Client: The target is a bacterial BrnT family toxin: MEFEWDESKRTTNIAKHGLDFLDVWEAFHNLLLVRKDTRKEYGEDRWQGIGMIEDQIVVVVFTVRSSDKVRIISLRKANKHERQGYERFRNEKENLKNPVEPNPEDERS

The starting nanobody, numbered straight along its chain, is: EVQLVESGGGLVQAGGSLRLSCVASGIDISDYALAWYRQPPGNERDWVATIVGSLTDYADSVKGRFTVSRDNAKNTLYLQMNSLEPEDTATYYCWDGDSNIWGQGTLVTVSS

The predicted pose of the binder on its target:
Amino acid sequence: MEFEWDESKRTTNIAKHGLDFLDVWEAFHNLLLVRKDTRKEYGEDRWQGIGMIEDQIVVVVFTVRSSDKVRIISLRKANKHERQGYERFRNEKENLKNPVEPNPEDERS
Amino acid sequence: EVQLVESGGGLVQAGGSLRLSCVASGIDISDYALAWYRQPPGNERDWVATIVGSLTDYADSVKGRFTVSRDNAKNTLYLQMNSLEPEDTATYYCWDGDSNIWGQGTLVTVSS
Repeated sequence: MEFEWDESKRTTNIAKHGLDFLDVWEAFHNLLLVRKDTRKEYGEDRWQGIGMIEDQIVVVVFTVRSSDKVRIISLRKANKHERQGYERFRNEKENLKNPVEPNPEDERS
Repeated sequence: EVQLVESGGGLVQAGGSLRLSCVASGIDISDYALAWYRQPPGNERDWVATIVGSLTDYADSVKGRFTVSRDNAKNTLYLQMNSLEPEDTATYYCWDGDSNIWGQGTLVTVSS
């Protein structure tokens, strides 16, 4: 997976949020809660996901350029609600050893 | 209500191929990240593949053999599995990473 960005946006992001796009690869190794951002018409599909860089839970906004290339738009610290959602989701994934799956559909006969 | 229903599993000889399907309802899959996981007998559920828009990513153990895709008109996620090995034997699950909803799973058994 390859990452690209606007260098002026990288500089602004460091100044605003203290986070460097150069570290974004780490967030993509543990990215969760990924959804399309439909709040505005952006002229291209934008995605938002929550991940972790070192010990910091972060929100990454990105676009998909190709099957293996992502453009980074912004990178910020997660707020309280986002952190709580990420932690809950992570705990559920860590308990996958003995999942209880959906109801069987077998009541037919 | 979000539901995911997997199908296409079965018994196949090593070197064979299968295509799994996951039909979604209650969400528009074009707006979310979707993934395939698998659980080998007696083991943890392992990540297999993820799709976000046109972006795809795969576990190292399946790269070059498995392909994730989707048909937005059918609201269906696919996993094409080629060159199957006995180690691919598992129950395969699709997963919606936004709602944390899993399907019931479909069993794939690869015989040597």

Consultant: All structures and effects on binding here come from a prediction model, so they are presumably reasonable guesses rather than measurements.

Client: What happens with G to P at position 53, in the binder's CDR2?

Consultant: Predicted affinity decreases relative to the starting design, which remains the baseline. The glycine only grazes the target's W47, and the proline mutant cannot be placed reliably. Glycine allows backbone angles that proline forbids, so the loop may need that freedom.

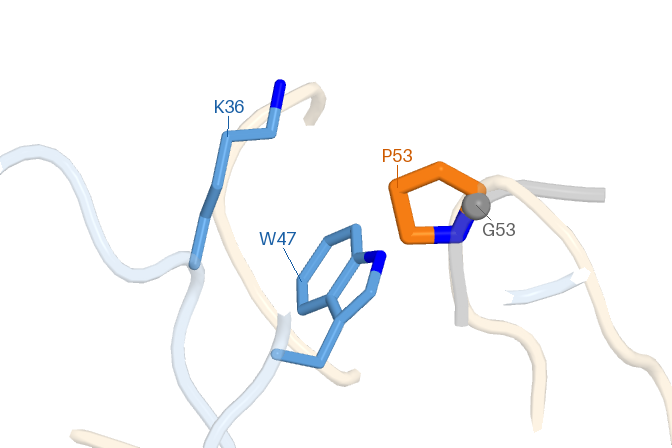
G to P at position 53, overlaid on the earlier design's pose near K36 and W47, with the old side chain gray, the new one orange and target residues blue. Here and below, any dashes link polar atoms that lie close in one sampled model; the discussion ignores those that don't recur across predictions.

Client: How about V to I at position 52, in CDR2, with D to W at position 98, in CDR3?

Consultant: Predicted affinity increases greatly, and this becomes the baseline. I52 keeps valine's contacts with the target's W47 and F62 and also reaches V34. D98 forms a salt bridge with the target's R35, whereas tryptophan lies across L33, V34, R35 and I50. Covering these largely hydrophobic strands plausibly outweighs the lost charge pair, but the binder also repositions, and neither mutation can take sole credit.

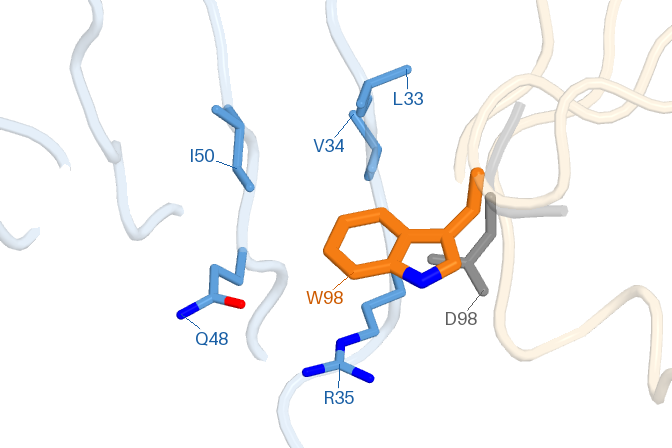
D to W at position 98, with the target's L33, V34, R35, Q48 and I50.

Client: And W to N at position 98?

Consultant: That decreases predicted affinity, so tryptophan stays. Asparagine only brushes the target's V34 and R35, leaving L33 and I50. CDR1 also loses backbone hydrogen bonds to the target's V34 and K36, and its Y32 comes away from R35. A small polar side chain seems unable to cover this patch.

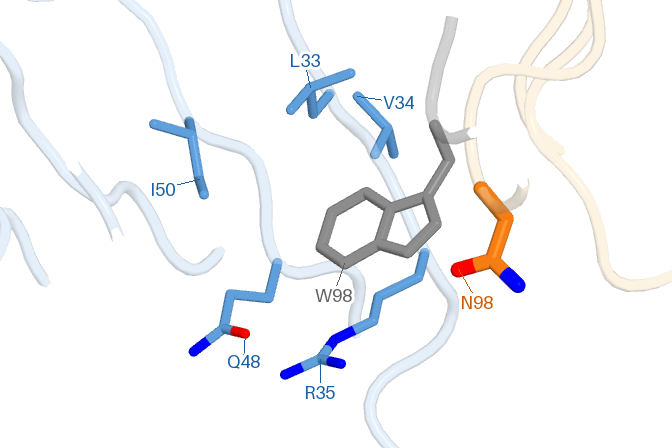
W to N at position 98, beside the target's L33, V34, R35, Q48 and I50.

Client: What does W to V at position 95, at the base of CDR3, do?

Consultant: It brings a large increase in predicted affinity and a new baseline. Both side chains touch F89 on a target helix, so that contact doesn't explain it. Elsewhere, the binder's framework residues R45 and W102 gain contacts with the target's K93 and F89 respectively, while its N100 loses a hydrogen bond to E92. Removing bulk may let the framework settle against the helix.

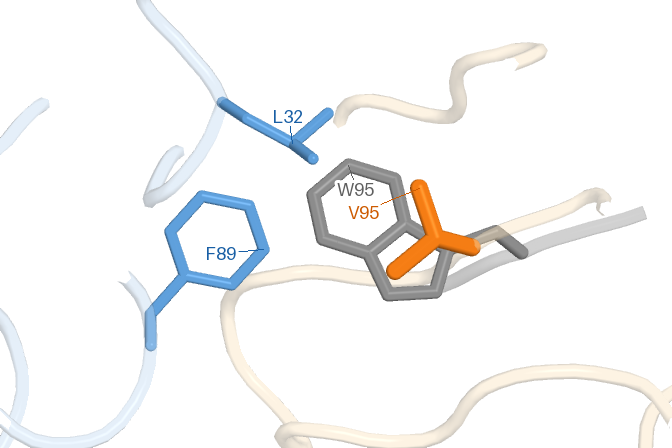
W to V at position 95, near the target's L32 and F89.

Client: Suppose we combine Y to R at position 32 and A to G at position 35, both in CDR1, with L to I at position 55, in CDR2.

Consultant: Predicted affinity decreases sharply, and the baseline stands. Position 32 meets the target only faintly with either residue, and position 35 has no lasting contact. L55 nestles among the target's M1, V64, D68 and V70; isoleucine keeps M1 and V64 but trades the others for S67. The binder's T56 loses its backbone hydrogen bond to S67, and its D57 leaves M1. Branching nearer the backbone may fit poorly here, though the CDR1 mutations could contribute.

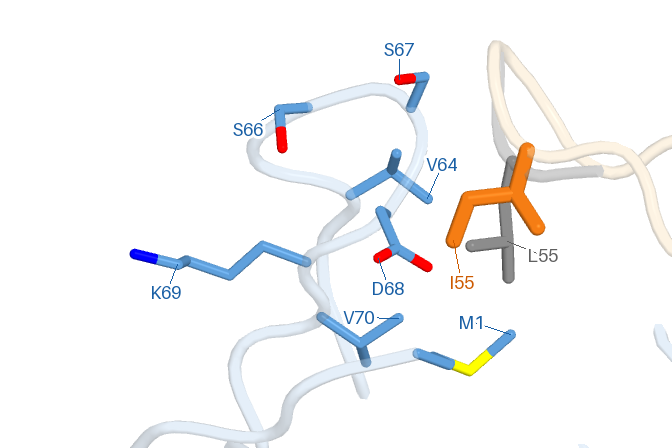
L to I at position 55, among target residues including M1, V64, S67, D68 and V70.

Client: What about D to R at position 57, G to S at position 97 and W to Y at position 98?

Consultant: Predicted affinity increases, and all three enter the baseline. In CDR2, R57 retains the contact with the target's M1 and adds a hydrogen bond to the backbone of F28. In CDR3, S97 rests against the target's L33 and F89, which glycine only skims. Y98 preserves tryptophan's contacts and adds hydrogen bonds to the target's R35 and Q48, suggesting that a ring with a polar tip suits this patch. The individual contributions cannot be separated.

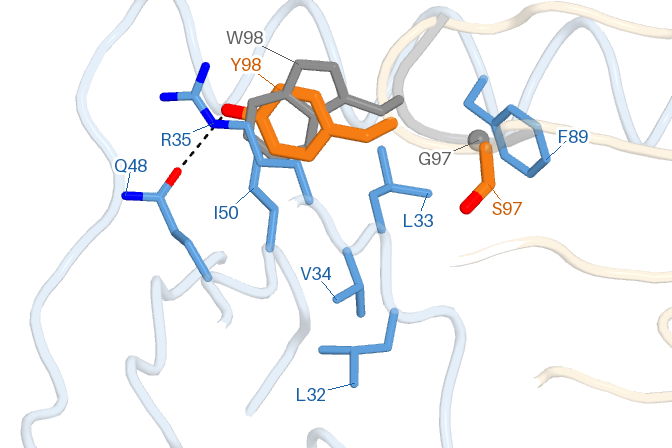
W to Y at position 98 and G to S at position 97, with target residues including L33, R35, Q48 and F89.

Client: How does the binder fare with I to F at position 52 and L to V at position 55?

Consultant: There is a large decrease in predicted affinity, so neither is kept. F52 adds the target's V64 to isoleucine's contacts, but the shorter V55 loses M1, D68 and V70, touching just V64 and S67. The binder also loses T56's backbone bond to S67, R45's salt bridge with E92 and W102's contact with E92. Valine may underfill its site, or phenylalanine may crowd the loop.

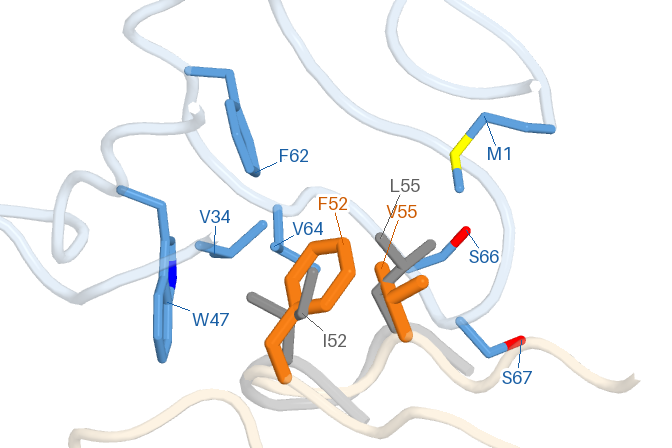
L to V at position 55 and I to F at position 52, with target residues including M1, W47, F62 and V64.

Client: And L to V at position 55 paired with A to F at position 59, also in CDR2?

Consultant: Predicted affinity again decreases steeply, leaving the baseline as it is. No dependable binding arrangement emerges, so new contacts cannot be read. A59 has no persistent target contact to lose, which makes the loss of leucine the likelier cause, although phenylalanine isn't cleared.

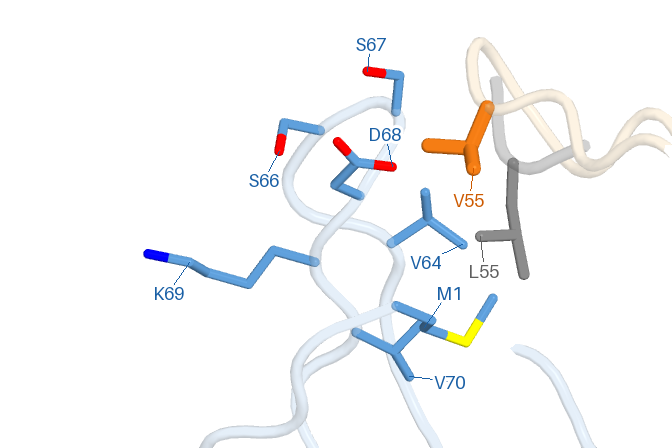
L to V at position 55, near target residues including M1, V64, D68 and V70.

Client: Take S to D at position 30, in CDR1, with S to F at position 97 and Y to W at position 98.

Consultant: This mutant shows a large decrease in predicted affinity and is set aside. S30 hardly reaches the target's W47; aspartate forms a salt bridge with K36 but sits near the like-charged D45. F97 adds the target's L31 to serine's contacts, while W98 lacks tyrosine's hydrogen bonds. The binder moves, and its framework Y37 leaves the target's F89 and K93. Extra CDR3 bulk may displace it, but no mutation is isolated.

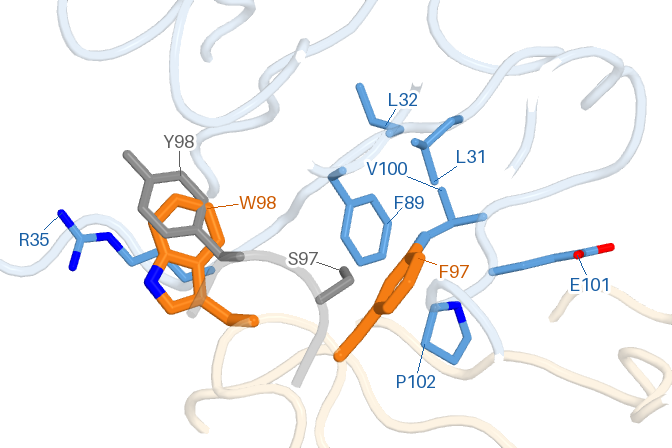
Y to W at position 98 and S to F at position 97, with target residues including L31, L32, R35 and F89.

Client: What if I to L at position 52 accompanies Y to W at position 98?

Consultant: Predicted affinity decreases greatly, so the baseline holds. L52 touches the same target residues as isoleucine, and W98 covers the same patch as tyrosine without the hydrogen bonds to R35 and Q48. CDR1 regains contacts with the target's R35 and K36, but the binder's Y37 loses F89. The missing hydrogen bonds may matter, as may leucine's different shape.

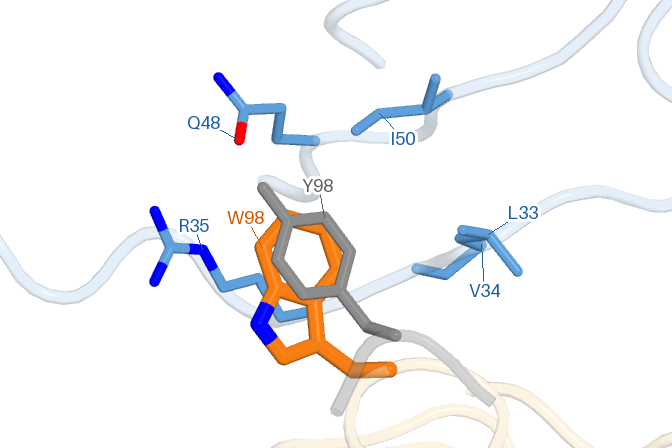
Y to W at position 98, against the target's L33, V34, R35, Q48 and I50.

Client: What about L to H at position 55 alone?

Consultant: A large decrease in predicted affinity follows, and leucine stays. The histidine mutant has no trustworthy placement on the target. A flat, polar ring is probably a poor substitute for leucine between the target's hydrophobic M1, V64 and V70. This time the effect belongs to position 55 itself.

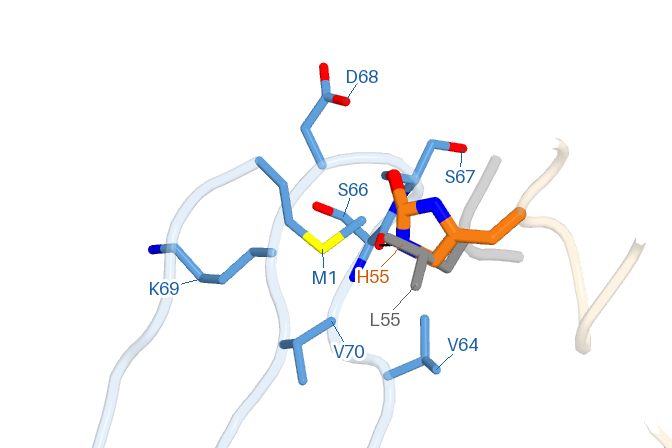
L to H at position 55, with target residues including M1, V64, D68 and V70.

Client: And Y to E at position 98?

Consultant: Predicted affinity decreases sharply, so tyrosine remains. Glutamate touches only the target's R35, giving up L33, V34, I50 and both hydrogen bonds. The binder's N100 regains its bond to the target's E92, but Y37 loses F89. An opposite charge beside R35 apparently cannot replace the ring's coverage.

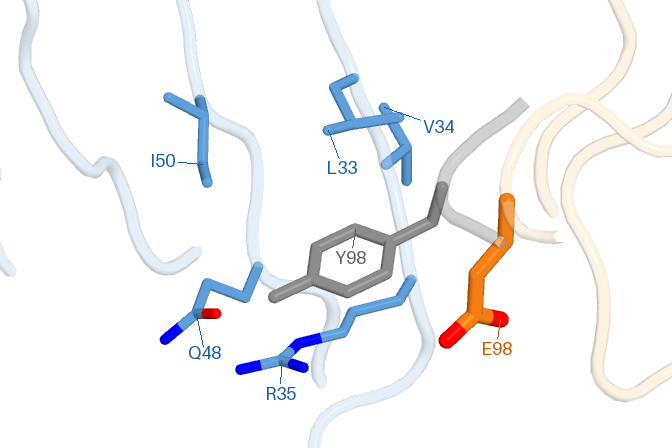
Y to E at position 98, near the target's L33, V34, R35, Q48 and I50.

Client: How about S to Y at position 97 with N to H at position 100, both in CDR3?

Consultant: Together they greatly decrease predicted affinity, and neither is adopted. Y97 adds the target's L31 to serine's contacts. N100 lies against the target's F89 and E92; histidine keeps F89, reaches R88 and hydrogen-bonds to E92. These local gains don't explain the result. The binder's Y37 again loses F89, so larger side chains may hold the framework off the helix.

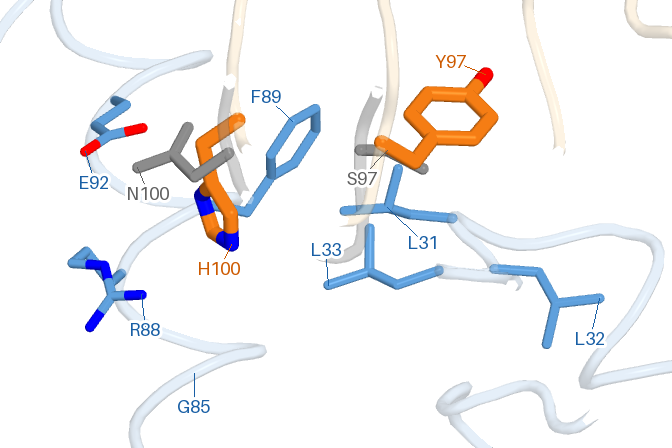
S to Y at position 97 and N to H at position 100, with target residues including L31, R88, F89 and E92.

Client: What comes of A to L at position 59?

Consultant: Predicted affinity is essentially unchanged, and the baseline keeps alanine. Neither side chain makes a sustained contact with the target, so the added hydrophobic surface presumably has nothing to bind.

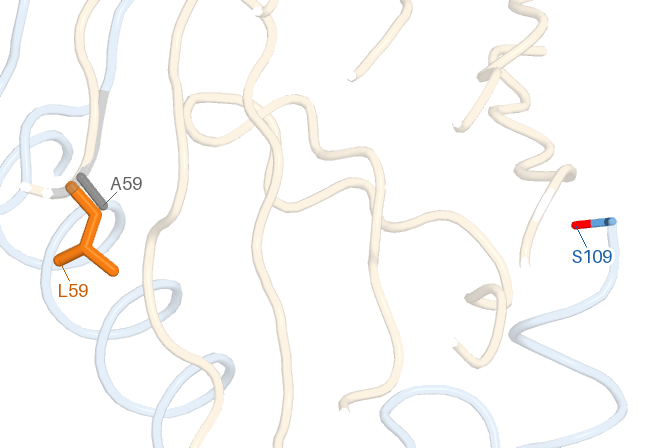
A to L at position 59, with the target's S109.

Client: Consider A to V at position 33, in CDR1, S to G at position 54, in CDR2, and S to D at position 97.

Consultant: Predicted affinity decreases markedly, and the baseline is retained. V33 adds the target's W47 to alanine's contact with V34, and position 54 stays marginal. D97 keeps the target's F89 and forms a salt bridge with K93, but leaves L33. The binder reorients, with its Y37 trading F89 for L96 and a hydrogen bond to K93. A charge may be unwelcome beside L33 and F89, though the other mutations could share responsibility.

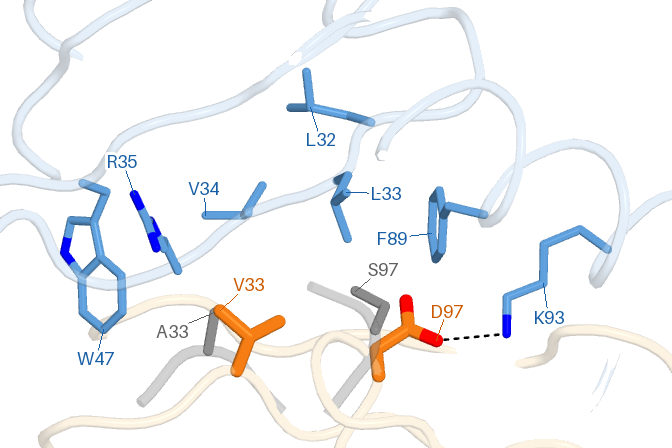
S to D at position 97 and A to V at position 33, with target residues including L33, V34, W47, F89 and K93.

Client: And L to Q at position 55 with Y to S at position 98?

Consultant: The decrease in predicted affinity is large, and both are dropped. The complex is too uncertain to assign contacts. Glutamine makes leucine's hydrophobic site polar and serine removes tyrosine's ring, so two anchors are probably weakened at once.

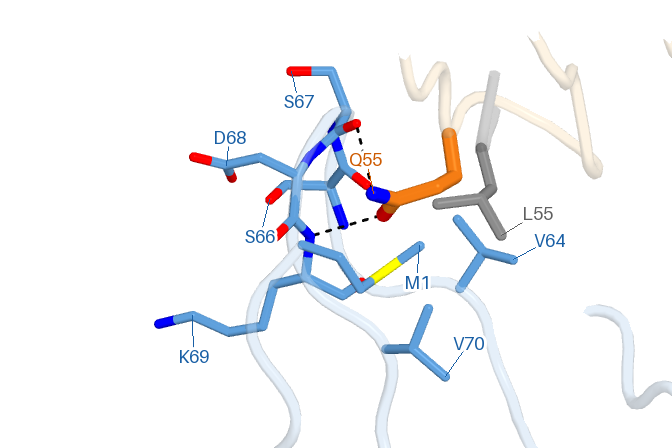
L to Q at position 55, beside target residues including M1, V64, D68 and V70.

Client: Which design comes out best overall?

Consultant: The standing baseline, with I52, R57, V95, S97 and Y98, whose predicted affinity is far above the start's and whose interface is confidently modelled: EVQLVESGGGLVQAGGSLRLSCVASGIDISDYALAWYRQPPGNERDWVATIIGSLTRYADSVKGRFTVSRDNAKNTLYLQMNSLEPEDTATYYCVDSYSNIWGQGTLVTVSS

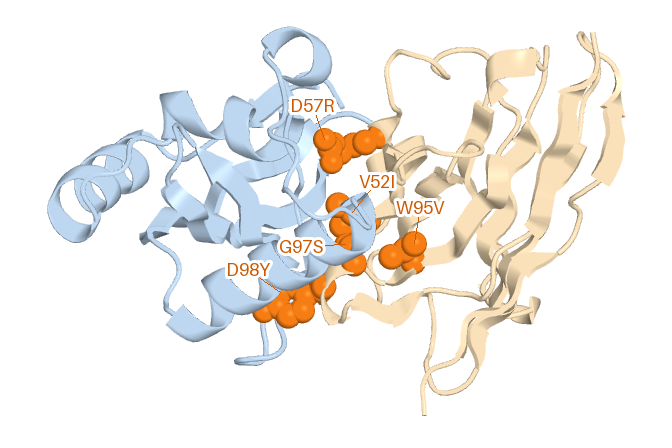
The final complex, with the target pale blue, the binder pale orange and side chains that differ from the start as orange spheres.

Client: So what does this target want from a binder?

Consultant: The predictions favor an aromatic residue at binder position 98 over the target's L33, V34, R35 and I50, preferably tyrosine, which also hydrogen-bonds to R35 and Q48. They favor leucine at 55 among the target's M1, V64 and V70, with the neighboring T56 backbone bonded to S67. At 95, compact valine beats tryptophan, apparently letting the framework lie against the helix bearing F89, E92 and K93.

Isoleucine at 52 against the target's V34, W47 and F62, arginine at 57 near M1 and F28, and a small serine at 97 against L33 and F89 are also favored, though only as parts of combinations.

The predictions argue against proline at 53, histidine at 55, and small polar or acidic residues at 98. Other replacements at 55, and bulky or acidic residues at 97, fare poorly in combinations. On this target, a new salt bridge or extra contact seems a poor trade for disturbing the hydrophobic fit.